# Mutations in a minibinder directed at an mRNA interferase

The target surface covered by the binder lay on a bacterial mRNA interferase and was assembled from strands, helices and their connecting loops. It presented aromatic and aliphatic side chains alongside polar and charged ones.

Target sequence: MLRGQIWLYRADPTVGDEIGKTRPCVIVSNDEIGVLRLKVVVPITGWSDVFAKIPWMVRIEPTSENGLSKLSVADGFQVRSVSEQRLIKQVGTVSEETIQELGLALAVVLNI

Starting sequence of the 63-residue minibinder: SRRAAPLSRAEVRELFRLRYEDLRADGLGDAAMRSFYRFAKQFWPDDLNDALFAEIMRELRAQ

Predicted structure:
């Protein structure tokens, strides 16, 4: 589990009726930080044209290397820490350019 | 200084509809939508207001 990899992760159920849905996410945490069995991830969803105007959204085109099947977006506002046990299956790896764009998107979210 | 390019009313509705579907997929509810509205208002203070947000939430809940 390395920075820049796309994994399917199991979202935790909260108050409500839905249980155990899986979603793609990008690992963005530093690989050198391994004291806890946690990863920091950015969830991925399907693209909508409105996202081109959203400063914390990162467009990801499908490639053989990233394993996505459609035009997608990484949602920096949804950045979260997850247990490694919730990361089920690797689907690919994003480009270095996409990782740099995620850094800028997270800077917007974190006001840094 | 956090302002982004203006959104049309249709784009606001689409953004909030897509956000609502994402939050439901994660098992999150209406409180998370209100938190998102407060965050989004920093970028689009002229395109978002409490009345529009309430209208959008009524429409989304009716689905």

All structures and binding outcomes described here were computed, and none was measured. Each design was compared with the parent sequence, the best found up to that point. The first parent, the starting sequence, could not be placed reliably on the target.

## The N-terminal loop and helix 1

With Ala4Gly and Leu7Glu in its N-terminal loop, the binder was predicted to lose affinity. The mutations removed a methyl group and exchanged a hydrophobic side chain for an acid, but neither sequence had a dependable binding mode, so contacts offered no explanation. Neither mutation was kept.

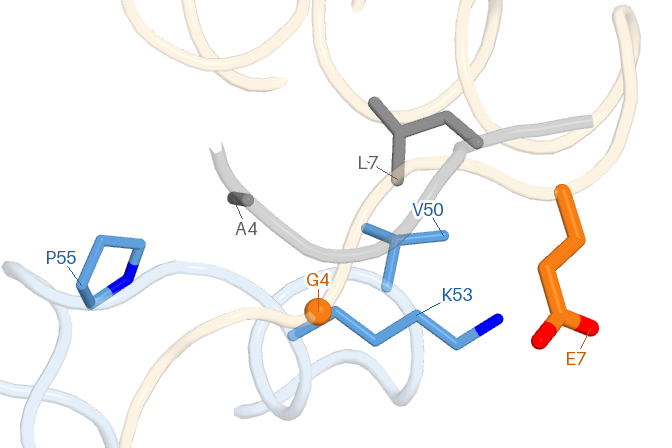
Ala4Gly and Leu7Glu near target Val50, Lys53 and Pro55, with old side chains in gray, new ones in orange and target residues in blue. Throughout, dashed lines are the polar contacts of just the one model drawn; the description keeps to bonds found in a majority of the models.

After Arg19Lys and Asp22Ser in helix 1, predicted affinity was far higher, and this design became the parent sequence. A defined complex emerged in which binder Lys19 formed a salt bridge with target Asp75 and lay against target Phe77, while binder Ser22 hydrogen-bonded to target Gln78. Lysine's charged tip and hydrocarbon stem plausibly suited the neighboring acid and ring, and serine may have relieved repulsion from that acid. Their contributions were not separated.

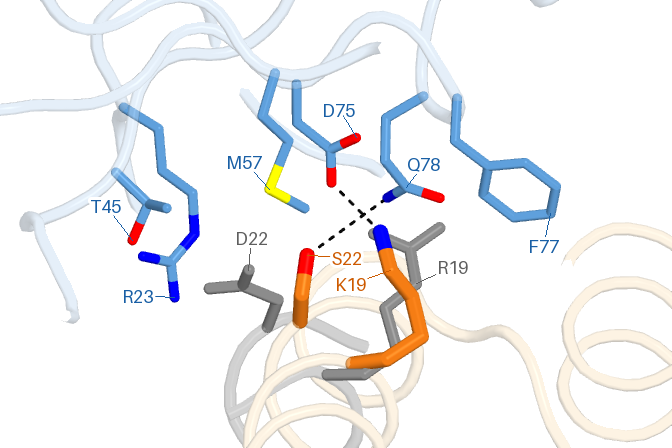
Arg19Lys and Asp22Ser with target Arg23, Asp75, Phe77 and Gln78.

## Helix 2 and its flanking contacts

The next design combined Asp26Asn in helix 1 with Phe43Trp in helix 2, and the outcome was a large decline in predicted binding. In the parent sequence, Asp26 formed a salt bridge with target Arg80 and a hydrogen bond with target Gln78, and Phe43 rested on target Pro55, Trp56 and Val108. The variant had no reliable placement and was discarded. The missing charge, the larger ring or both could have been responsible.

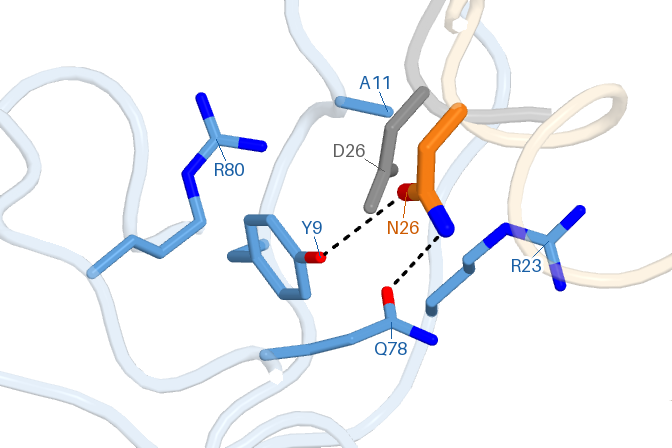
Asp26Asn with target Tyr9, Arg23, Gln78 and Arg80.

When Arg2Glu and Phe36Leu were set against the parent sequence, the parent held a large advantage in modelled binding. Binder Arg2, in the N-terminal loop, had hydrogen-bonded to target Asn111 and the backbone of target Val108, whereas glutamate found no lasting partner. In helix 2, Phe36 had touched target Trp56 and Phe77, but leucine reached only Phe77. Binder Ala4, Lys19 and Asp26 also lost contacts, suggesting a wider loosening that could not be assigned to either mutation.

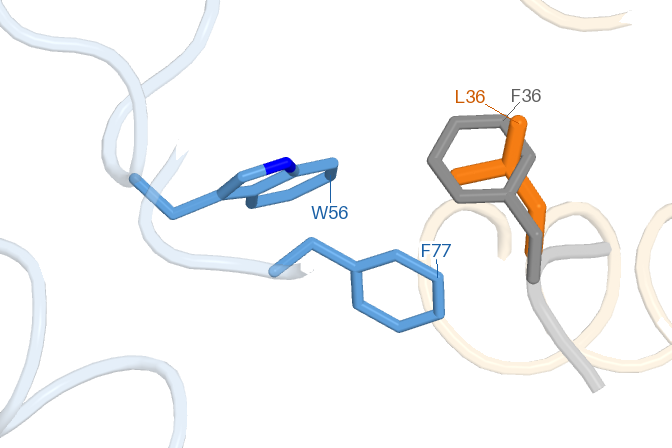
Phe36Leu with target Trp56 and Phe77.

For Phe39Leu alone, the prediction was greatly weakened binding, and the parent sequence stood. Phe39 in binder helix 2 had spanned target Trp56, Phe77 and Val109, and with leucine the complex was no longer well defined. Hydrophobicity alone appeared insufficient at a site that probably suited the breadth of a phenyl ring.

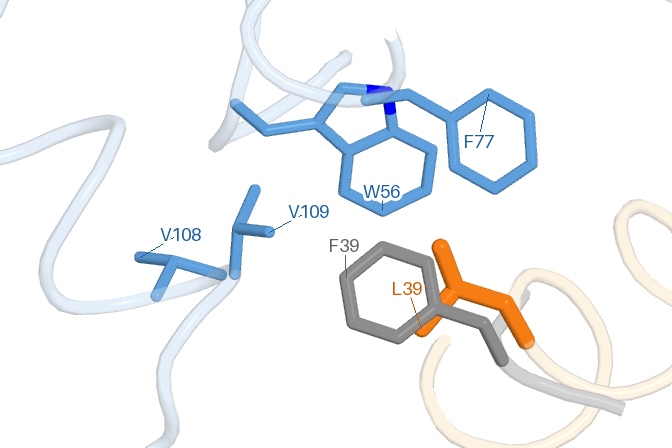
Phe39Leu with target Trp56, Phe77, Val108 and Val109.

When the binder carried Gln42Glu in helix 2 and Trp44Tyr in the following loop, its predicted affinity rose, and both mutations were carried forward. Binder position 42 had no persistent target contact before or after. Binder Trp44 had lain against target Ile54, Pro55 and Trp56; tyrosine gave up Pro55 but added a hydrogen bond to the backbone of target Lys53. Binder Leu7 also gained contact with target Ile54. The new hydrogen bond was a plausible source of the gain, although an indirect effect of the glutamate was not excluded.

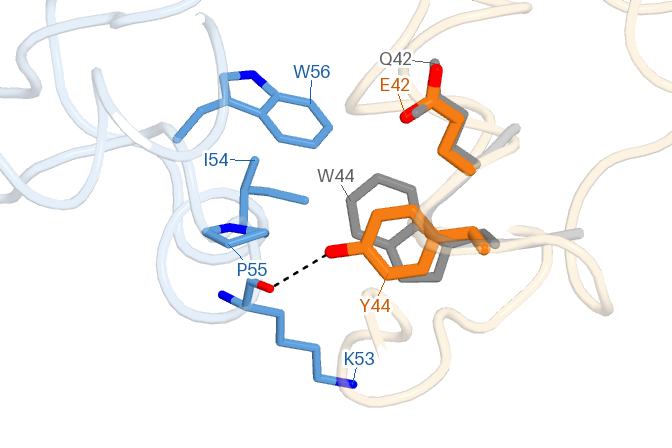
Gln42Glu and Trp44Tyr with target Lys53, Ile54, Pro55 and Trp56.

## The surfaces around target Lys53 and Phe77

After Glu11Lys in helix 1, computed affinity was much lower, and the mutation was dropped. Binder Glu11 had contacted target Val50 and formed a salt bridge with target Lys53. The variant could not be positioned with confidence, possibly because the reversal brought two positive charges together.

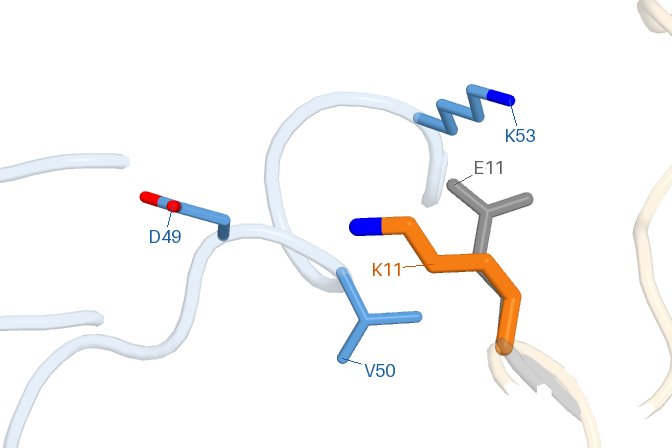
Lys11 of the Glu11Lys variant overlaid on the parent complex, with target Asp49, Val50 and Lys53.

Lys19Leu was introduced next, and predicted binding declined, so lysine was retained. Leucine touched target Gln78 but lost both the salt bridge to target Asp75 and the contact with target Phe77. Binder Arg2, Asp26 and Phe43 lost interactions too. A purely nonpolar side chain seemed a poor partner for the target's acid.

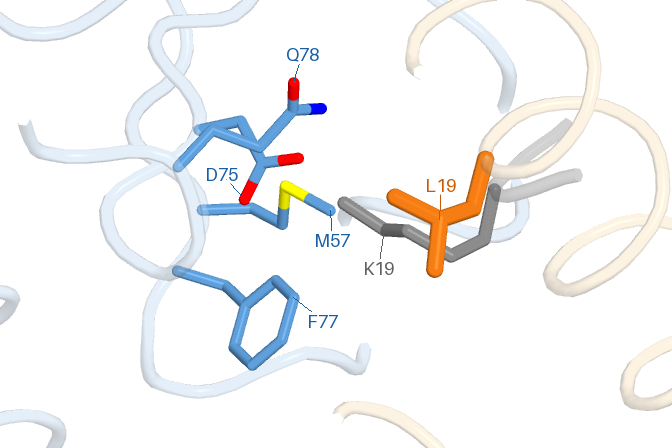
Lys19Leu with target Met57, Asp75, Phe77 and Gln78.

The comparison of Leu7Gln plus Phe36Gln with the parent sequence strongly favored the parent in predicted binding. Binder Leu7 had rested on target Lys53 and Ile54, and binder Phe36 on target Trp56 and Phe77. With polar amides at both positions, no credible binding mode remained. Loss of hydrophobic packing at either site or both was the likely cause.

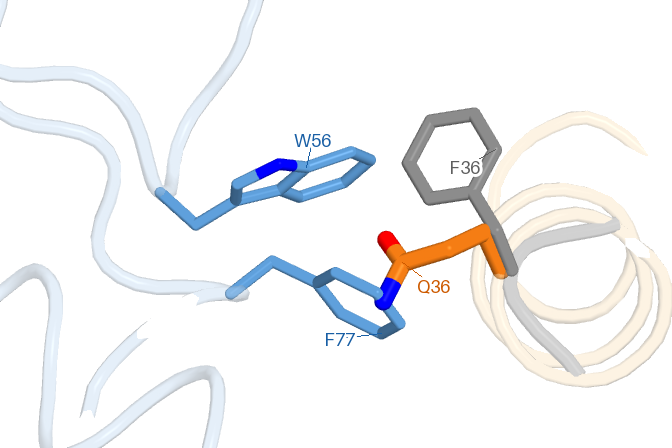
Phe36Gln overlaid on the parent complex, with target Trp56 and Phe77.

For Pro6Asp with Glu11Gln, the computed verdict was much weaker binding, and neither was adopted. In the binder's N-terminal loop, the Pro6 backbone had hydrogen-bonded to target Lys53, which aspartate only grazed. Binder Gln11 stayed against target Val50 but lost the salt bridge to that lysine. Binder Glu14 gained contact with target Val50, while binder Arg2 and Leu7 lost interactions. Both mutations loosened contact with target Lys53, so either might have mattered.

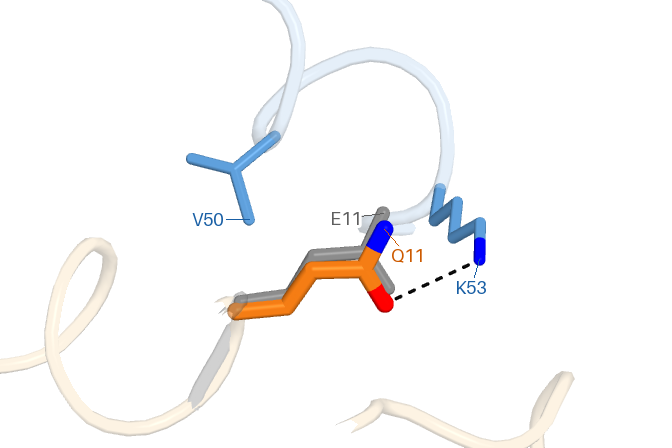
Glu11Gln with target Val50 and Lys53.

A binder bearing Arg2Ile and Phe39His was expected to fall sharply in affinity and was not pursued. Its position on the target was uncertain. Isoleucine lacked arginine's capacity for side-chain hydrogen bonds near target Val108 and Asn111, and histidine offered a smaller, more polar ring to target Trp56, Phe77 and Val109. The result agreed with the earlier sensitivity of binder position 39 without isolating it.

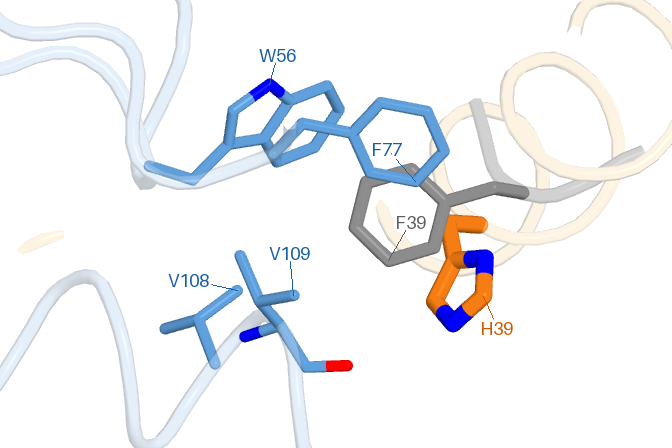
Phe39His with target Trp56, Phe77, Val108 and Val109.

After Glu14Gln and Leu23Arg in helix 1, modelled affinity was far lower, leaving the parent sequence in place. Binder Glu14 had only brushed target Ser48 and Val50, while binder Leu23 had packed against target Gln78. The variant gave no trustworthy complex. Both mutations made the helix more positive, which may have been unfavorable near the target's basic residues.

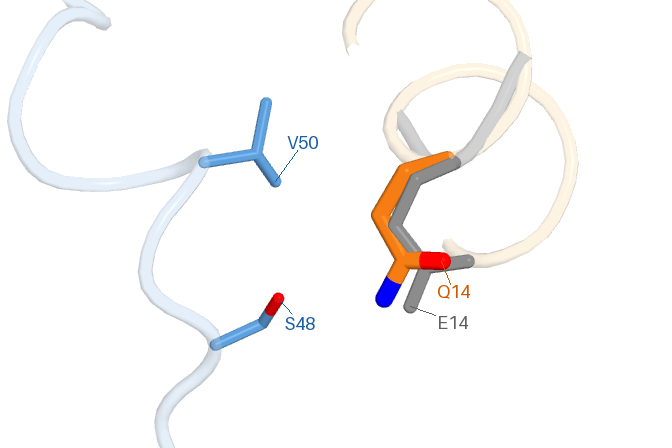
Glu14Gln overlaid on the parent complex, with target Ser48 and Val50.

Phe39Leu was then paired with Lys41Leu in helix 2; predicted binding declined steeply, and the pair was rejected. This time a complex was defined, in which binder Leu39 reached target Trp56 and Phe77 but no longer Val109. Binder position 41 had no stable partner in either form. Binder Leu15 and Tyr44 gained contacts, but Arg2 lost its hydrogen bonds and Ala4 left target Pro55. The pattern again suggested that leucine filled the phenylalanine site incompletely.

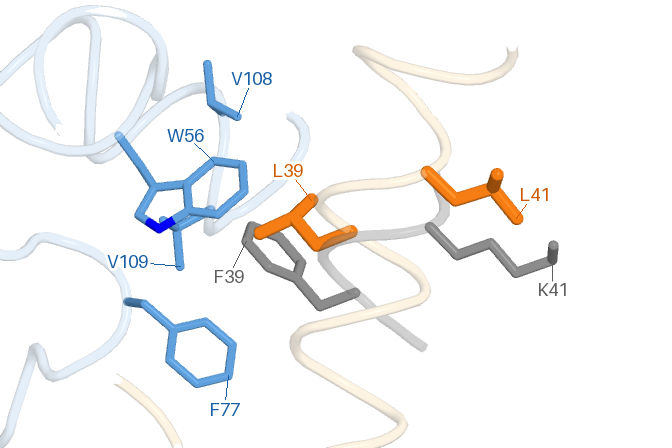
Phe39Leu and Lys41Leu with target Trp56, Phe77, Val108 and Val109.

## The charged residues of helix 1

Against Glu14Gln with Lys19Arg, the parent sequence kept a wide lead in predicted binding. The variant lacked a reliable placement. Arginine preserved the positive charge, but its bulkier tip may have fitted target Asp75 and Phe77 less well. Binder Glu14 made only marginal contact, yet both designs that replaced it fared badly, so the loss could not be attributed to arginine alone.

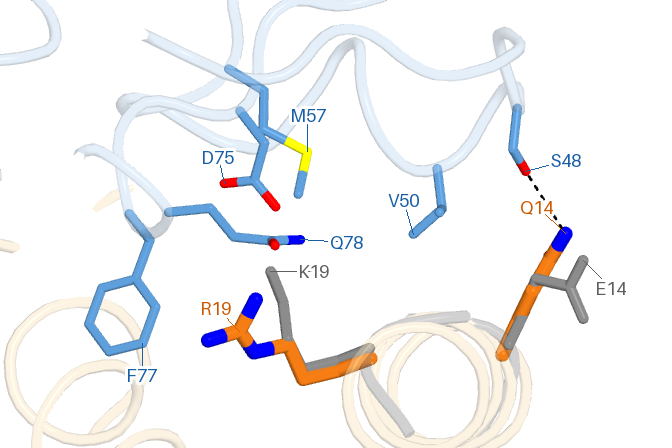
Glu14Gln and Lys19Arg with target Ser48, Val50, Asp75, Phe77 and Gln78.

For Glu21Arg, the prediction was improved binding, and this design became the parent sequence. Neither side chain at binder position 21 made sustained contact with the target, so direct interactions did not explain the gain.

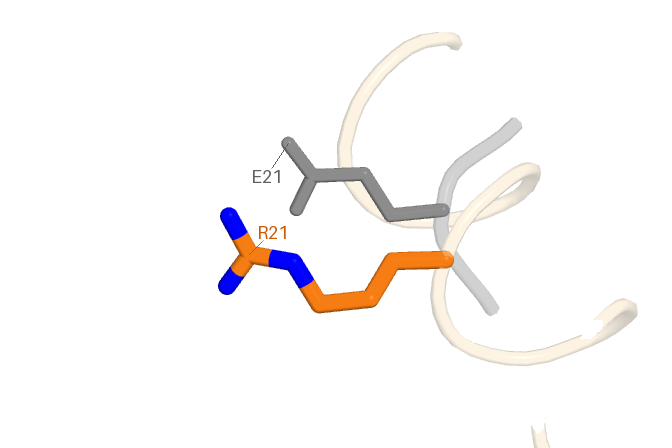
Glu21Arg, with no target residue close enough to be drawn.

With Lys19Gln, affinity was predicted to hold roughly steady, and lysine was kept. Binder Lys19 had engaged target Asp75, Phe77 and Gln78, whereas glutamine only hydrogen-bonded to Asp75. Binder Ala40 gained contact with target Trp56, and binder Ser22 lost hydrogen bonds to target Arg23 and Gln78. Set beside the leucine result, this suggested that a neutral hydrogen bond could stand in for the salt bridge.

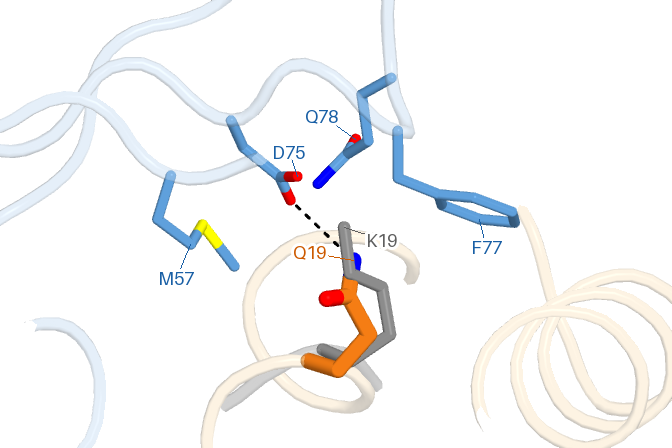
Lys19Gln with target Met57, Asp75, Phe77 and Gln78.

After Asp26Asn alone, computed affinity was much lower, and aspartate was retained. Asparagine preserved the hydrogen bonds to target Tyr9 and Gln78 but lost the salt bridges to target Arg23 and Arg80. Binder Lys19 and Ser22 also lost hydrogen bonds. Because aspartate and asparagine are nearly the same size, the result pointed to the negative charge.

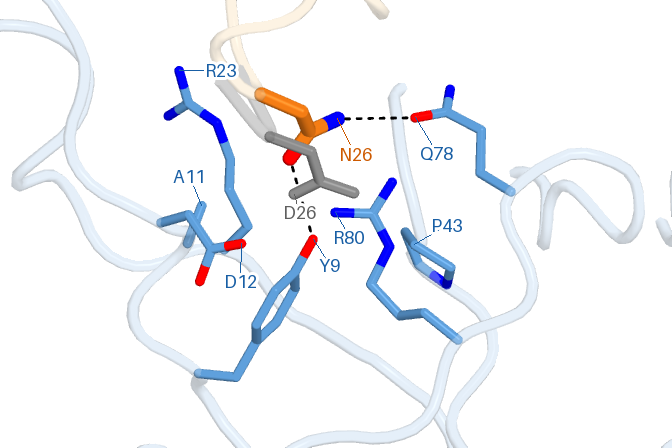
Asp26Asn with target Tyr9, Arg23, Gln78 and Arg80.

## The interface as a whole

The best design carried Arg19Lys, Glu21Arg, Asp22Ser, Gln42Glu and Trp44Tyr. It had a confidently modelled interface and far better predicted binding than the starting sequence.

Final sequence: SRRAAPLSRAEVRELFRLKYRSLRADGLGDAAMRSFYRFAKEFYPDDLNDALFAEIMRELRAQ

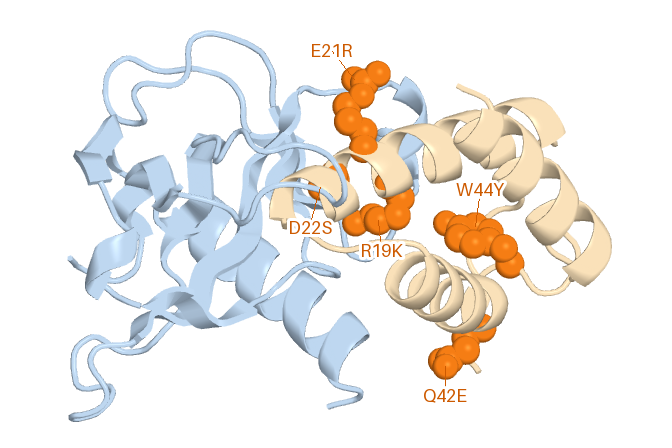
The whole final complex, with the target in pale blue, the binder in pale orange and side chains that differ from the start as orange spheres.

The predictions favored a binder that matched two adjoining target patches. On the hydrophobic patch, formed by target Ile54, Pro55, Trp56, Phe77, Val108 and Val109, they favored phenylalanine at binder positions 36, 39 and 43 and tyrosine at 44, although only position 39 was tested alone. Binder Leu7, Leu15 and Leu18 extended this packing across target Phe51 and Ile54.

On the polar patch, they favored an acid at binder position 26 facing target Arg23 and Arg80, lysine or glutamine at 19 facing target Asp75, and a small hydrogen-bonding serine at 22, which was never tested separately. Arginine at binder position 21 was preferred for unexplained reasons. Glutamate was preferred at binder position 11, although its salt bridge to target Lys53 was absent from the final model. The clearest changes to avoid in the binder were neutralizing Asp26, shrinking Phe39 to leucine, reversing the charge of Glu11 and making position 19 nonpolar.